A loop tryptophan, followed directly by another on a strand, marks this site on the DUF5348 domain-containing protein. The binder is an antibody Fv. All structures and affinity changes here are computational predictions, not measurements.

Target: MKIKFKSEYHMNEFAGINLGWSSHNKDLTLRYGMNPFEVEVDVTGWWWDTVDGDFTIHKAGEGIYFEIVVAS

Starting Fv: VH: EVQLVQSGAEVKKPGSSVKVSCKASGGSFSDLVLSWVRQAPGQGLEWMGVIITFVDYINYAQKFQGRVTITADESTSTAYMELSSLRSEDTAVYYCARLVHNLLTGSEEWYWGQGTLVTVSS VL: NFMLTQPHSVSESPGKTVTISCTRSSGSIGARPVQWYQQRPGSAPTTVIYDGYRRPSGVPDRFSGSIDSSSNSASLTISGLKTEDEADYYCQSLDPLIYQWVFGGGTKLTVL

Predicted complex (target, then binder):
């Protein structure tokens, strides 16, 4: 499944989540920017894991920052 | 409050089987993610397998594939791990451990059972 | 599949600070949360850090956790060491591909 940030505003809000103790979300935004990237839904349905293995997204809490890129 | 209570210690002969129970309380069985982990004397923690009840998912560590069976009984809120063809090397403390996921924040906390000593001796 | 590597043992004097490392062999250490467990002889492991930095209720604030993406490692730091901190410490993370719980090999902390 491919996803991307809904807007630069959404990307900047996501980058700030937990920034005081984790750079994970900021690093994700530096990796992909506004470009589409691939994720897989984990077996619980709770997480979107990037296929490169470097990042995860909490579907319920953080999924609102992204849109699904429809093929074709 | 989340609690895991395991069955008591067992002494087994080589070639037999053992079934350890883990009763979960203080959480919902509808979101149970539970692993079995063992620790041989003087050794580290070794993951054996996982059950995820709400998606009917079970997976085993390759080392135990074919000898381990993990099940769960929703009516009693109890998970089970059965290890067959026991050898002296299977002497260990067997733990169940549960993941509790916060649906709002994604925060994940891990809870351990008290452990079950299984001794395999001739 | 990845492995988590810890030093076999660390030691430090009471009142000092120790850091225990946990290095991930492939993929990013930050991809999934890292837990730290304390285990005293004859006891079950207990969580001292979850989500890489959070402390459960009852764990003293001298226990802290951090992630360093440049070294691809997690760290447990214990300040103001007490003799009661002498235990084995394990890091743990999740491999989501097969939902495997991956443990580090454990670190024996000696307080002398």
């Amino acid at each position: 499944m491919k996803i991307k940030f809904k807007s630069e505003y959404h990307m900047n809000e996501f980058a700030g989540i937990n920034l005081g103790w984790s750079s994970h979300n900021k690093d994700l935004t530096l990796r992909y920017g506004m470009n589409p990237f691939e994720v897989e839904v984990d077996v619980t349905g709770w997480w979107w894991d990037t296929v490169d293995g470097d990042f995860t997204i909490h579907k319920a809490g953080e999924g609102i920052y992204f849109e699904i890129v429809v093929a074709s | 409050e989340v609690q895991l209570v395991q069955s008591g210690a067992e002494v087994k002969k080589p070639g037999s089987s053992v079934k350890v129970s883990c009763k979960a309380s203080g959480g919902s069985f509808s979101d149970l993610v539970l692993s079995w982990v063992r620790q041989a004397p003087g050794q580290g923690l070794e993951w054996m397998g996982v059950i995820i009840t709400f998606v009917d998912y079970i997976n085993y560590a390759q080392k135990f594939q074919g000898r381990v069976t993990i099940t769960a009984d929703e009516s009693t809120s109890t998970a089970y791990m059965e290890l067959s063809s026991l050898r002296s090397e299977d002497t260990a403390v067997y733990y169940c451990a549960r993941l509790v996921h916060n649906l709002l924040t994604g925060s994940e906390e891990w809870y351990w059972g008290q452990g079950t000593l299984v001794t395999v001796s001739s | 599949n990845f492995m988590l590597t810890q030093p076999h043992s660390v030691s430090e004097s009471p009142g000092k600070t120790v850091t225990i490392s946990c290095t991930r062999s492939s993929g990013s250490i930050g991809a999934r949360p890292v837990q730290w467990y304390q285990q005293r002889p004859g006891s079950a492991p207990t969580t001292v850090i979850y989500d890489g930095y959070r402390r459960p209720s009852g764990v003293p604030d001298r226990f802290s956790g951090s992630i360093d993406s440049s070294s691809n490692s997690a760290s447990l730091t214990i300040s103001g060491l007490k003799t009661e901190d002498e235990a084995d410490y394990y890091c743990q993370s999740l491999d989501p591909l097969i939902y495997q719980w991956v443990f580090g090999g454990g670190t024996k902390l000696t307080v002398l």

H: and L: mark the antibody's heavy and light chains, each numbered sequentially, and unprefixed residues are the target's. Initially the heavy chain covers Trp46 and His58, the light chain reaches Trp21, Asp42, Asp49 and Asp54, and both meet at Trp47.

Trial 1 pairs H:Y57L with L:A31G, where the tyrosine rests on Val43 and the alanine on Asp54. The pair is expected to reduce affinity sharply. No reliable binding geometry emerges, so the loss of packing surface is only a possible cause.

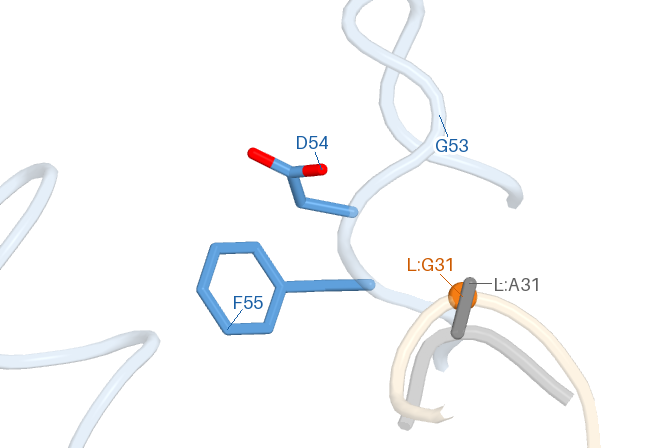
L:A31G near Gly53, Asp54 and Phe55, with the old side chain gray, the new orange and the target blue. Dashes in these pictures mark polar contacts in a single prediction; the text goes by what most predictions agree on, which may be fewer bonds.

Trial 2 makes H:H101M and L:Y53H. H:His101 lies against Trp46 and Trp47 and hydrogen-bonds to His58, while L:Tyr53 leans on Trp21. The predicted effect is negative. L:His53 adds a hydrogen bond to Trp21, but the methionine keeps only Trp46, a loss that may outweigh that gain.

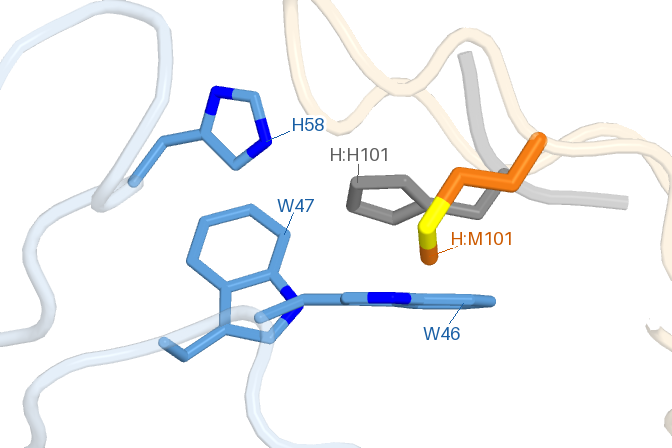
H:H101M beside Trp46, Trp47 and His58.

Trial 3 combines H:T105V and L:R32I. The threonine grazes His58; the arginine forms salt bridges with Asp42 and Asp49 and lies against Trp47 and Thr56. This is expected to hurt badly. The complex cannot be modelled with confidence, plausibly because isoleucine offers the aspartates no positive charge.

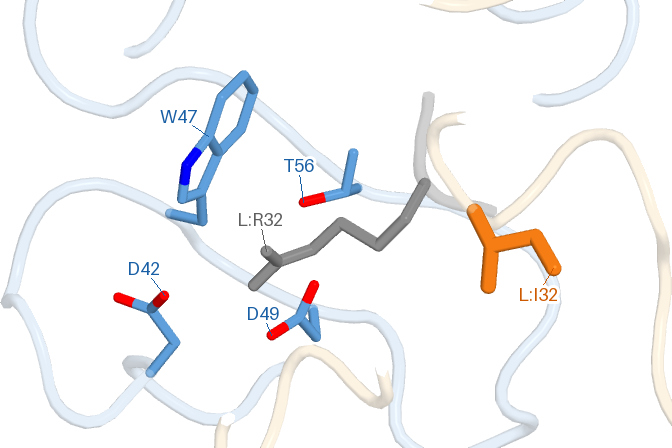
L:R32I overlaid on the earlier pose, with Asp42, Trp47, Asp49 and Thr56.

Trial 4 makes H:H101F alone, replacing the histidine that touches Trp46, Trp47 and His58. The edit is expected to reduce affinity. Phenylalanine contacts Trp46 and His58 but loses Trp47 and the hydrogen bond, and H:Leu103 leaves Trp46. A ring without polar atoms seems insufficient here.

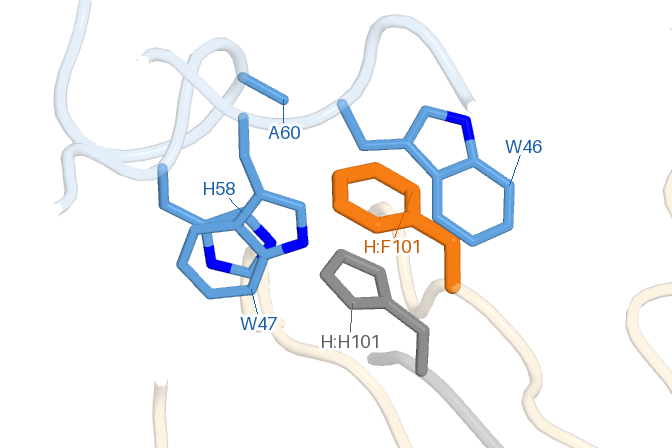
H:H101F among Trp46, Trp47, His58 and Ala60.

Trial 5 brings H:E108Y and L:L97H. The glutamate presses against Trp47 and hydrogen-bonds to it, while the leucine has no stable partner. The edits are expected to hurt. L:His97 also finds no partner, the tyrosine touches Trp47 without bonding, and packing elsewhere on both tryptophans and Asp54 thins. A carboxylate probably suits the indole NH better.

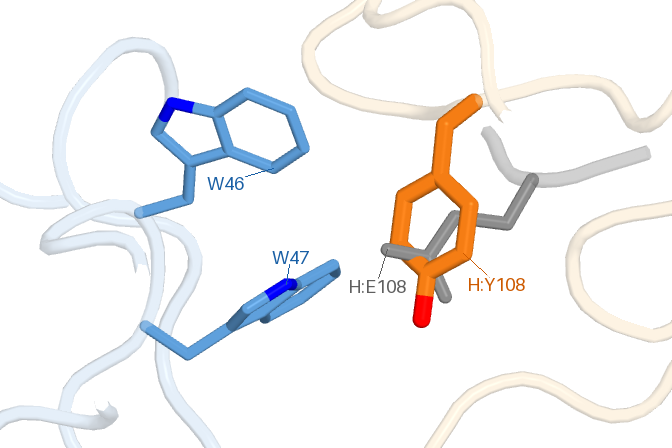
H:E108Y next to Trp46 and Trp47.

Trial 6 joins H:L99I, H:N102D and L:Y53F. The leucine skims Trp46, the asparagine skims His58, and the tyrosine sits on Trp21. Together the edits are expected to enhance affinity, and all are carried forward. L:Phe53 covers Asn18 as well as Trp21, H:Asp102 stays marginal, and H:Ile99 has no lasting contact. Dropping the hydroxyl may let the ring settle better, though its contribution is not isolated.

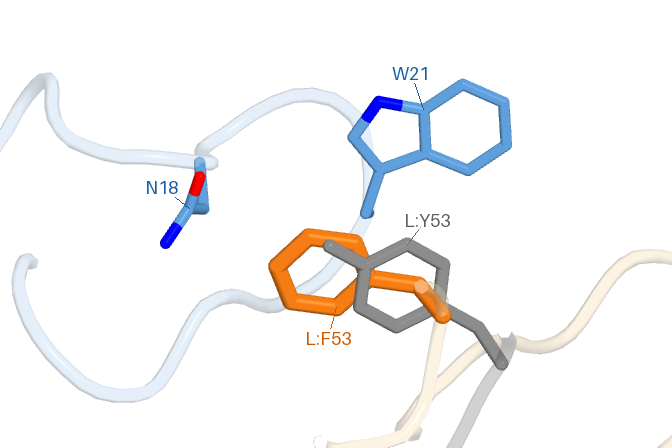
L:Y53F with Asn18 and Trp21.

Trial 7 applies H:T105S, L:A31Q and L:P96Y. The threonine and proline brush His58 and Asp49 respectively, and the alanine now shares a backbone hydrogen bond with Asp54. Against the best design so far, the predicted effect is negative. Yet the tyrosine meets Asp49, Gly53 and Phe55 and hydrogen-bonds to Thr50 and nearby backbone. The glutamine bonds to the Gly53 backbone instead of Asp54's, and the serine changes little. These richer contacts do not explain the result.

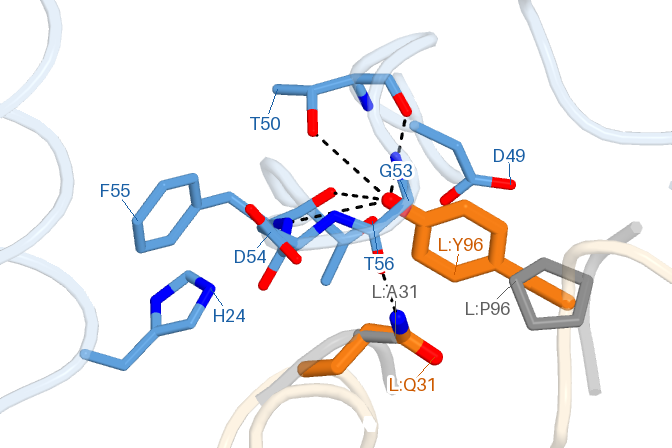
L:P96Y and L:A31Q around Asp49, Thr50, Gly53, Asp54 and Phe55.

Trial 8 introduces H:G106F, L:S28R and L:R32F. The glycine's backbone bonds to His58, the serine bonds to the Asp54 backbone, and the arginine bridges Asp42 and Asp49. The set is expected to reduce affinity greatly, and no dependable pose results. Losing the arginine's charge is again a suspect, as is crowding where the glycine sat.

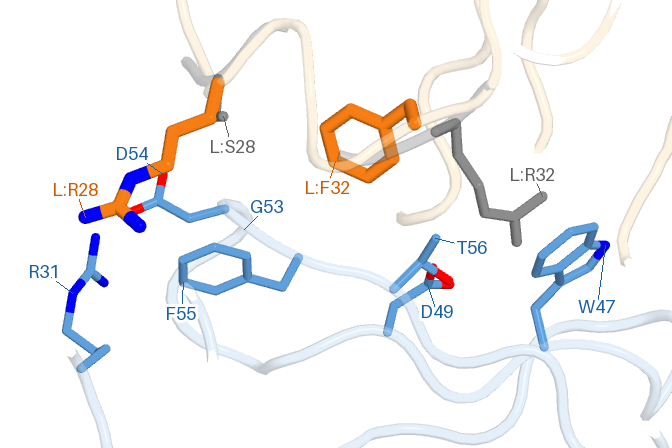
L:R32F and L:S28R overlaid on the earlier pose, near Trp47, Asp49, Asp54 and Thr56.

Trial 9 makes H:T53L and L:G30Q. The threonine has no consistent target contact, and the glycine's backbone bonds to His24. This is expected to help, and both edits are kept. The leucine remains uninvolved, whereas the glutamine lies on His24 and hydrogen-bonds to Ser23 and Asp27. Its polar reach to this helix is the likelier cause, even though L:Ser28 and L:Ser69 lose hydrogen bonds and L:Pro33 eases off Trp47.

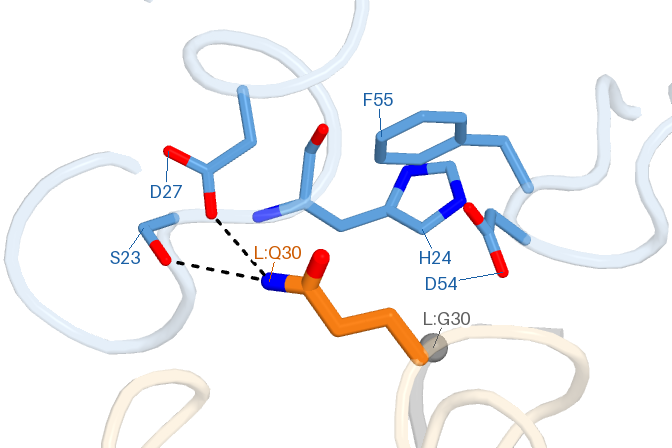
L:G30Q beside Ser23, His24 and Asp27.

Trial 10 tries L:R32L and L:P33S, replacing the arginine between the aspartates and a proline at the edge of Trp47. The predicted effect is strongly negative. The Fv's placement becomes uncertain; leucine might mimic arginine's greasy stem, but it cannot form salt bridges.

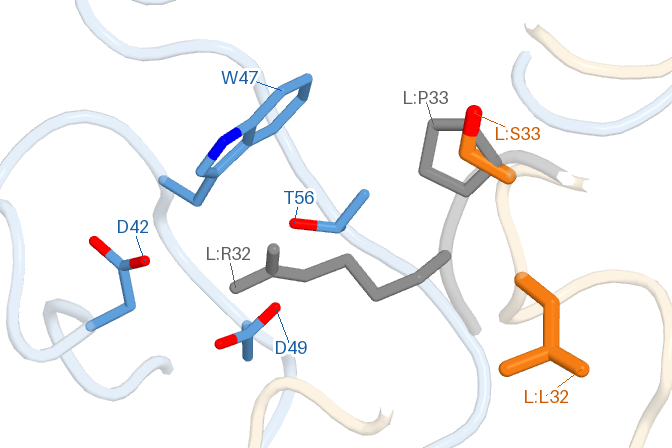
L:R32L and L:P33S overlaid on the earlier pose, with Asp42, Trp47, Asp49 and Thr56.

Trial 11 couples L:R32I with L:Y99W. Both old residues engage Asp42, the tyrosine by a hydrogen bond while also touching Val43. The combination is expected to hurt severely. There is no trustworthy pose to inspect, but Asp42 presumably loses both polar partners.

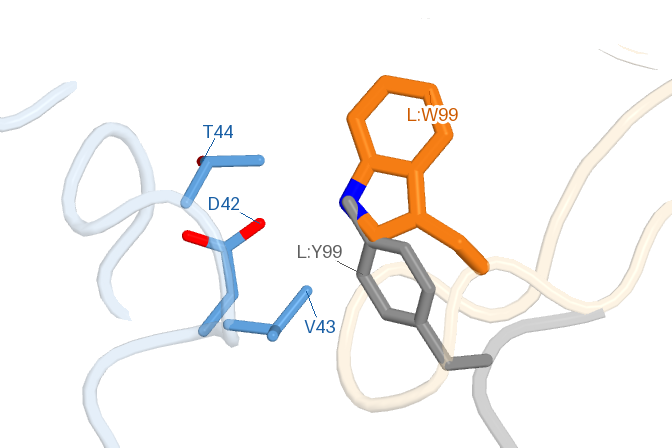
L:Y99W overlaid on the earlier pose, by Asp42, Val43 and Thr44.

Trial 12 makes L:Q30H, L:A31S and L:F53V. The glutamine bonds to Ser23 and Asp27, the alanine lightly touches the stretch around Asp54, and the phenylalanine covers Asn18 and Trp21. These edits are expected to reduce affinity. Histidine bonds to His24 and Asp27 but misses Ser23, serine makes a backbone bond with Asp54, and valine retains only Trp21. The lost Ser23 and Asn18 contacts may be responsible.

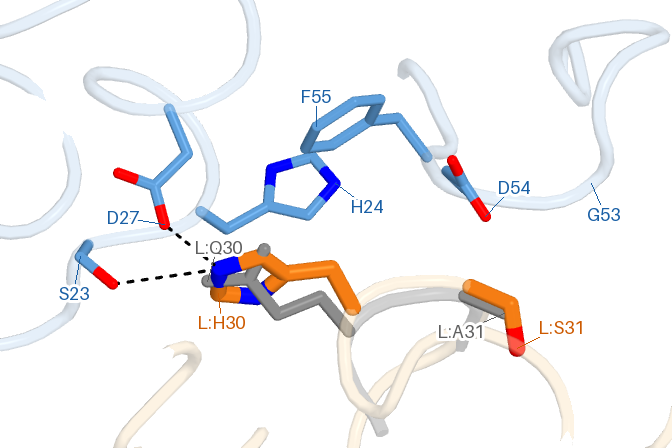
L:Q30H and L:A31S with Ser23, His24, Asp27 and Asp54.

Trial 13 pairs H:H101M with H:E108Q, at residues that hydrogen-bond to His58 and Trp47 respectively. The predicted effect is negative. Methionine settles on Thr44 and Trp46, glutamine hardly reaches Trp47, and H:Val33 leaves Trp46. A new backbone bond from H:Leu103 to His58 apparently cannot replace the lost side-chain bonds.

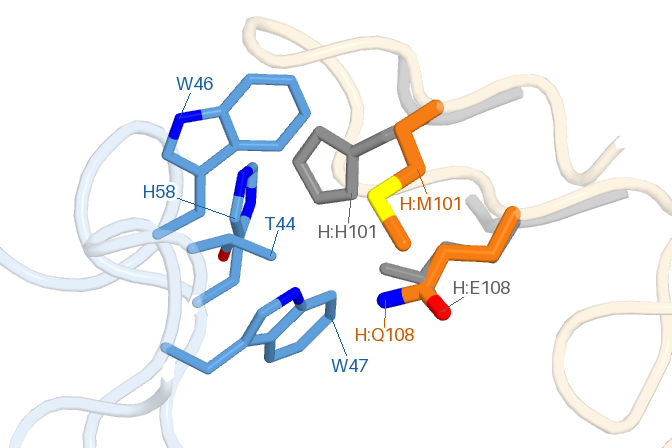
H:H101M and H:E108Q among Thr44, Trp46, Trp47 and His58.

Trial 14 is the lone reversion H:I99L, at an isoleucine without a regular target partner. It is expected to enhance affinity and joins the best design so far. Leucine only grazes Trp46, but L:Pro96 gains packing on Asp49 and L:Tyr99 on Thr44. The benefit may be indirect, with leucine's branching, farther from the backbone, better suiting the CDR-H3 loop.

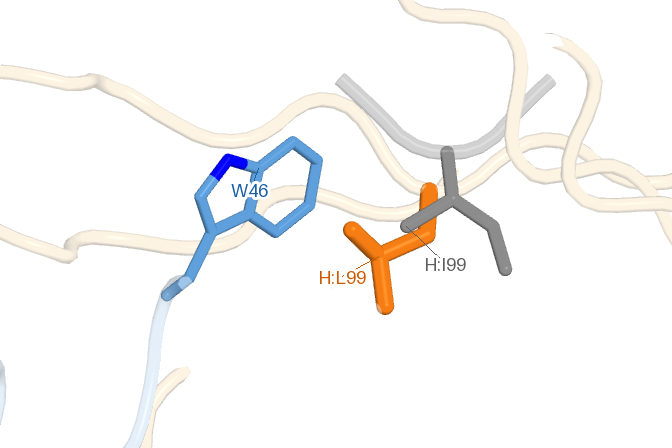
H:I99L near Trp46.

Trial 15 combines H:F54L, H:H101F and H:D102N. H:Phe54 covers Thr44 and Trp46, H:His101 spans Trp46, Trp47 and His58, and H:Asp102 brushes His58. This is expected to hurt greatly. The leucine and asparagine hold no stable contact, and H:Leu103 leaves Trp46. H:Phe101 keeps the histidine's neighbours but not its hydrogen bond. The drop exceeds that for H:H101F alone on an earlier design, suggesting that the H:Phe54 ring matters too.

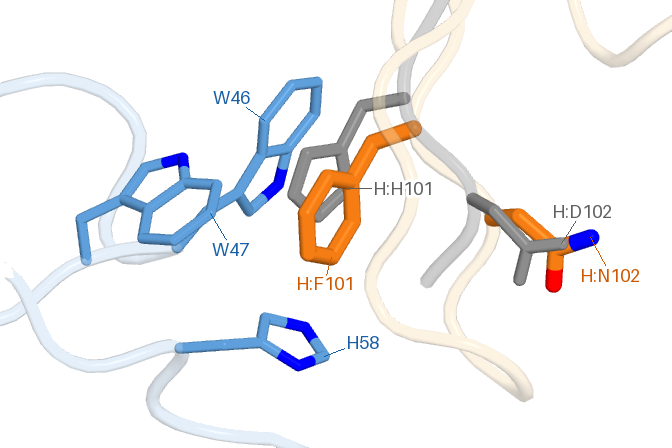
H:H101F and H:D102N beside Trp46, Trp47 and His58.

Trial 16 brings H:V55M, H:L104I and L:R32K. The valine just reaches Val43, the leucine skims His58 and Gly61, and the arginine pairs with Asp42 and Asp49. The predicted effect is heavily negative. Methionine picks up Thr44 and isoleucine stays peripheral, but lysine holds only Asp49, and L:Tyr99 loses its bond to Asp42. Charge alone probably cannot replace arginine's broad, flat guanidinium group.

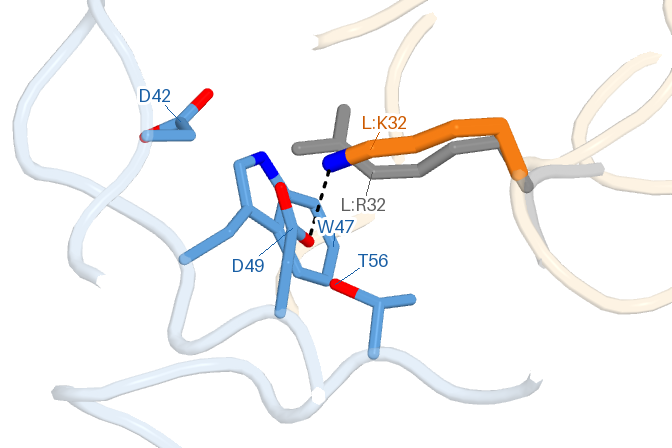
L:R32K with Asp42, Trp47, Asp49 and Thr56.

Trial 17 makes H:F54N and H:L99F, where the phenylalanine rests on Thr44 and Trp46 and the leucine grazes Trp46. The pair is expected to reduce affinity steeply, and the binding geometry is unresolved. Asparagine may leave Trp46 poorly covered, or the new ring may crowd CDR-H3.

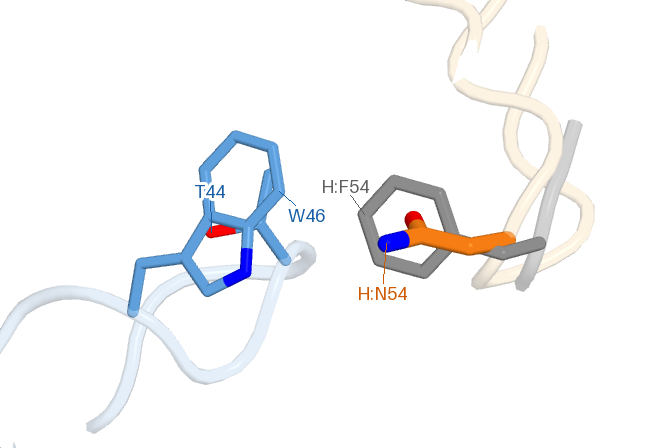
H:F54N overlaid on the earlier pose, with Thr44 and Trp46.

The best design overall comes from trial 14 and carries H:T53L, H:N102D, L:G30Q and L:Y53F. Its interface is modelled with confidence, and its predicted affinity is far better than that of the starting Fv.

Final Fv: VH: EVQLVQSGAEVKKPGSSVKVSCKASGGSFSDLVLSWVRQAPGQGLEWMGVIILFVDYINYAQKFQGRVTITADESTSTAYMELSSLRSEDTAVYYCARLVHDLLTGSEEWYWGQGTLVTVSS VL: NFMLTQPHSVSESPGKTVTISCTRSSGSIQARPVQWYQQRPGSAPTTVIYDGFRRPSGVPDRFSGSIDSSSNSASLTISGLKTEDEADYYCQSLDPLIYQWVFGGGTKLTVL

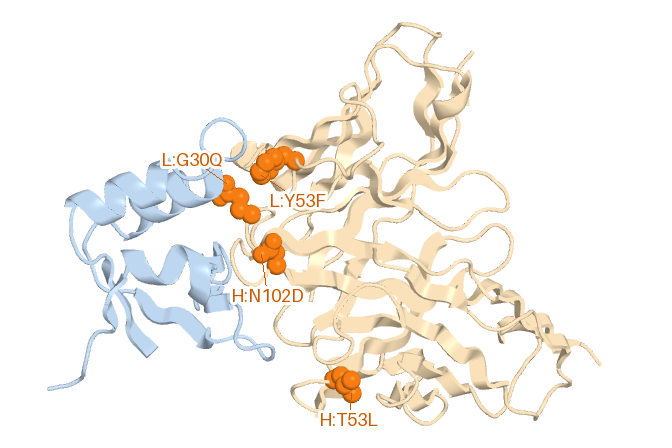
The final complex, with the target pale blue, the binder pale orange and side chains that differ from the start as orange spheres.

The predictions favor a binder that gives Trp46 hydrophobic cover and supplies polar partners around it. H:Phe54, H:Val33 and H:Leu103 provide the cover, H:His101 both packs and bonds to His58, and H:Glu108 bonds to Trp47. Asp42 and Asp49 appear to need L:Arg32, supported by the L:Tyr99 hydroxyl at Asp42. Every design lacking that arginine fares far worse, although each also carries other edits. Toward the rim, the predictions favor a long polar side chain, L:Gln30, for Ser23 and Asp27, and a plain aromatic ring, L:Phe53, on Asn18 and Trp21. They also prefer leucine to isoleucine at H:99. They argue against trading the central hydrogen bonds or salt bridges for hydrophobic bulk, shrinking the contacting aromatic residues, or assuming that extra contacts make a better design.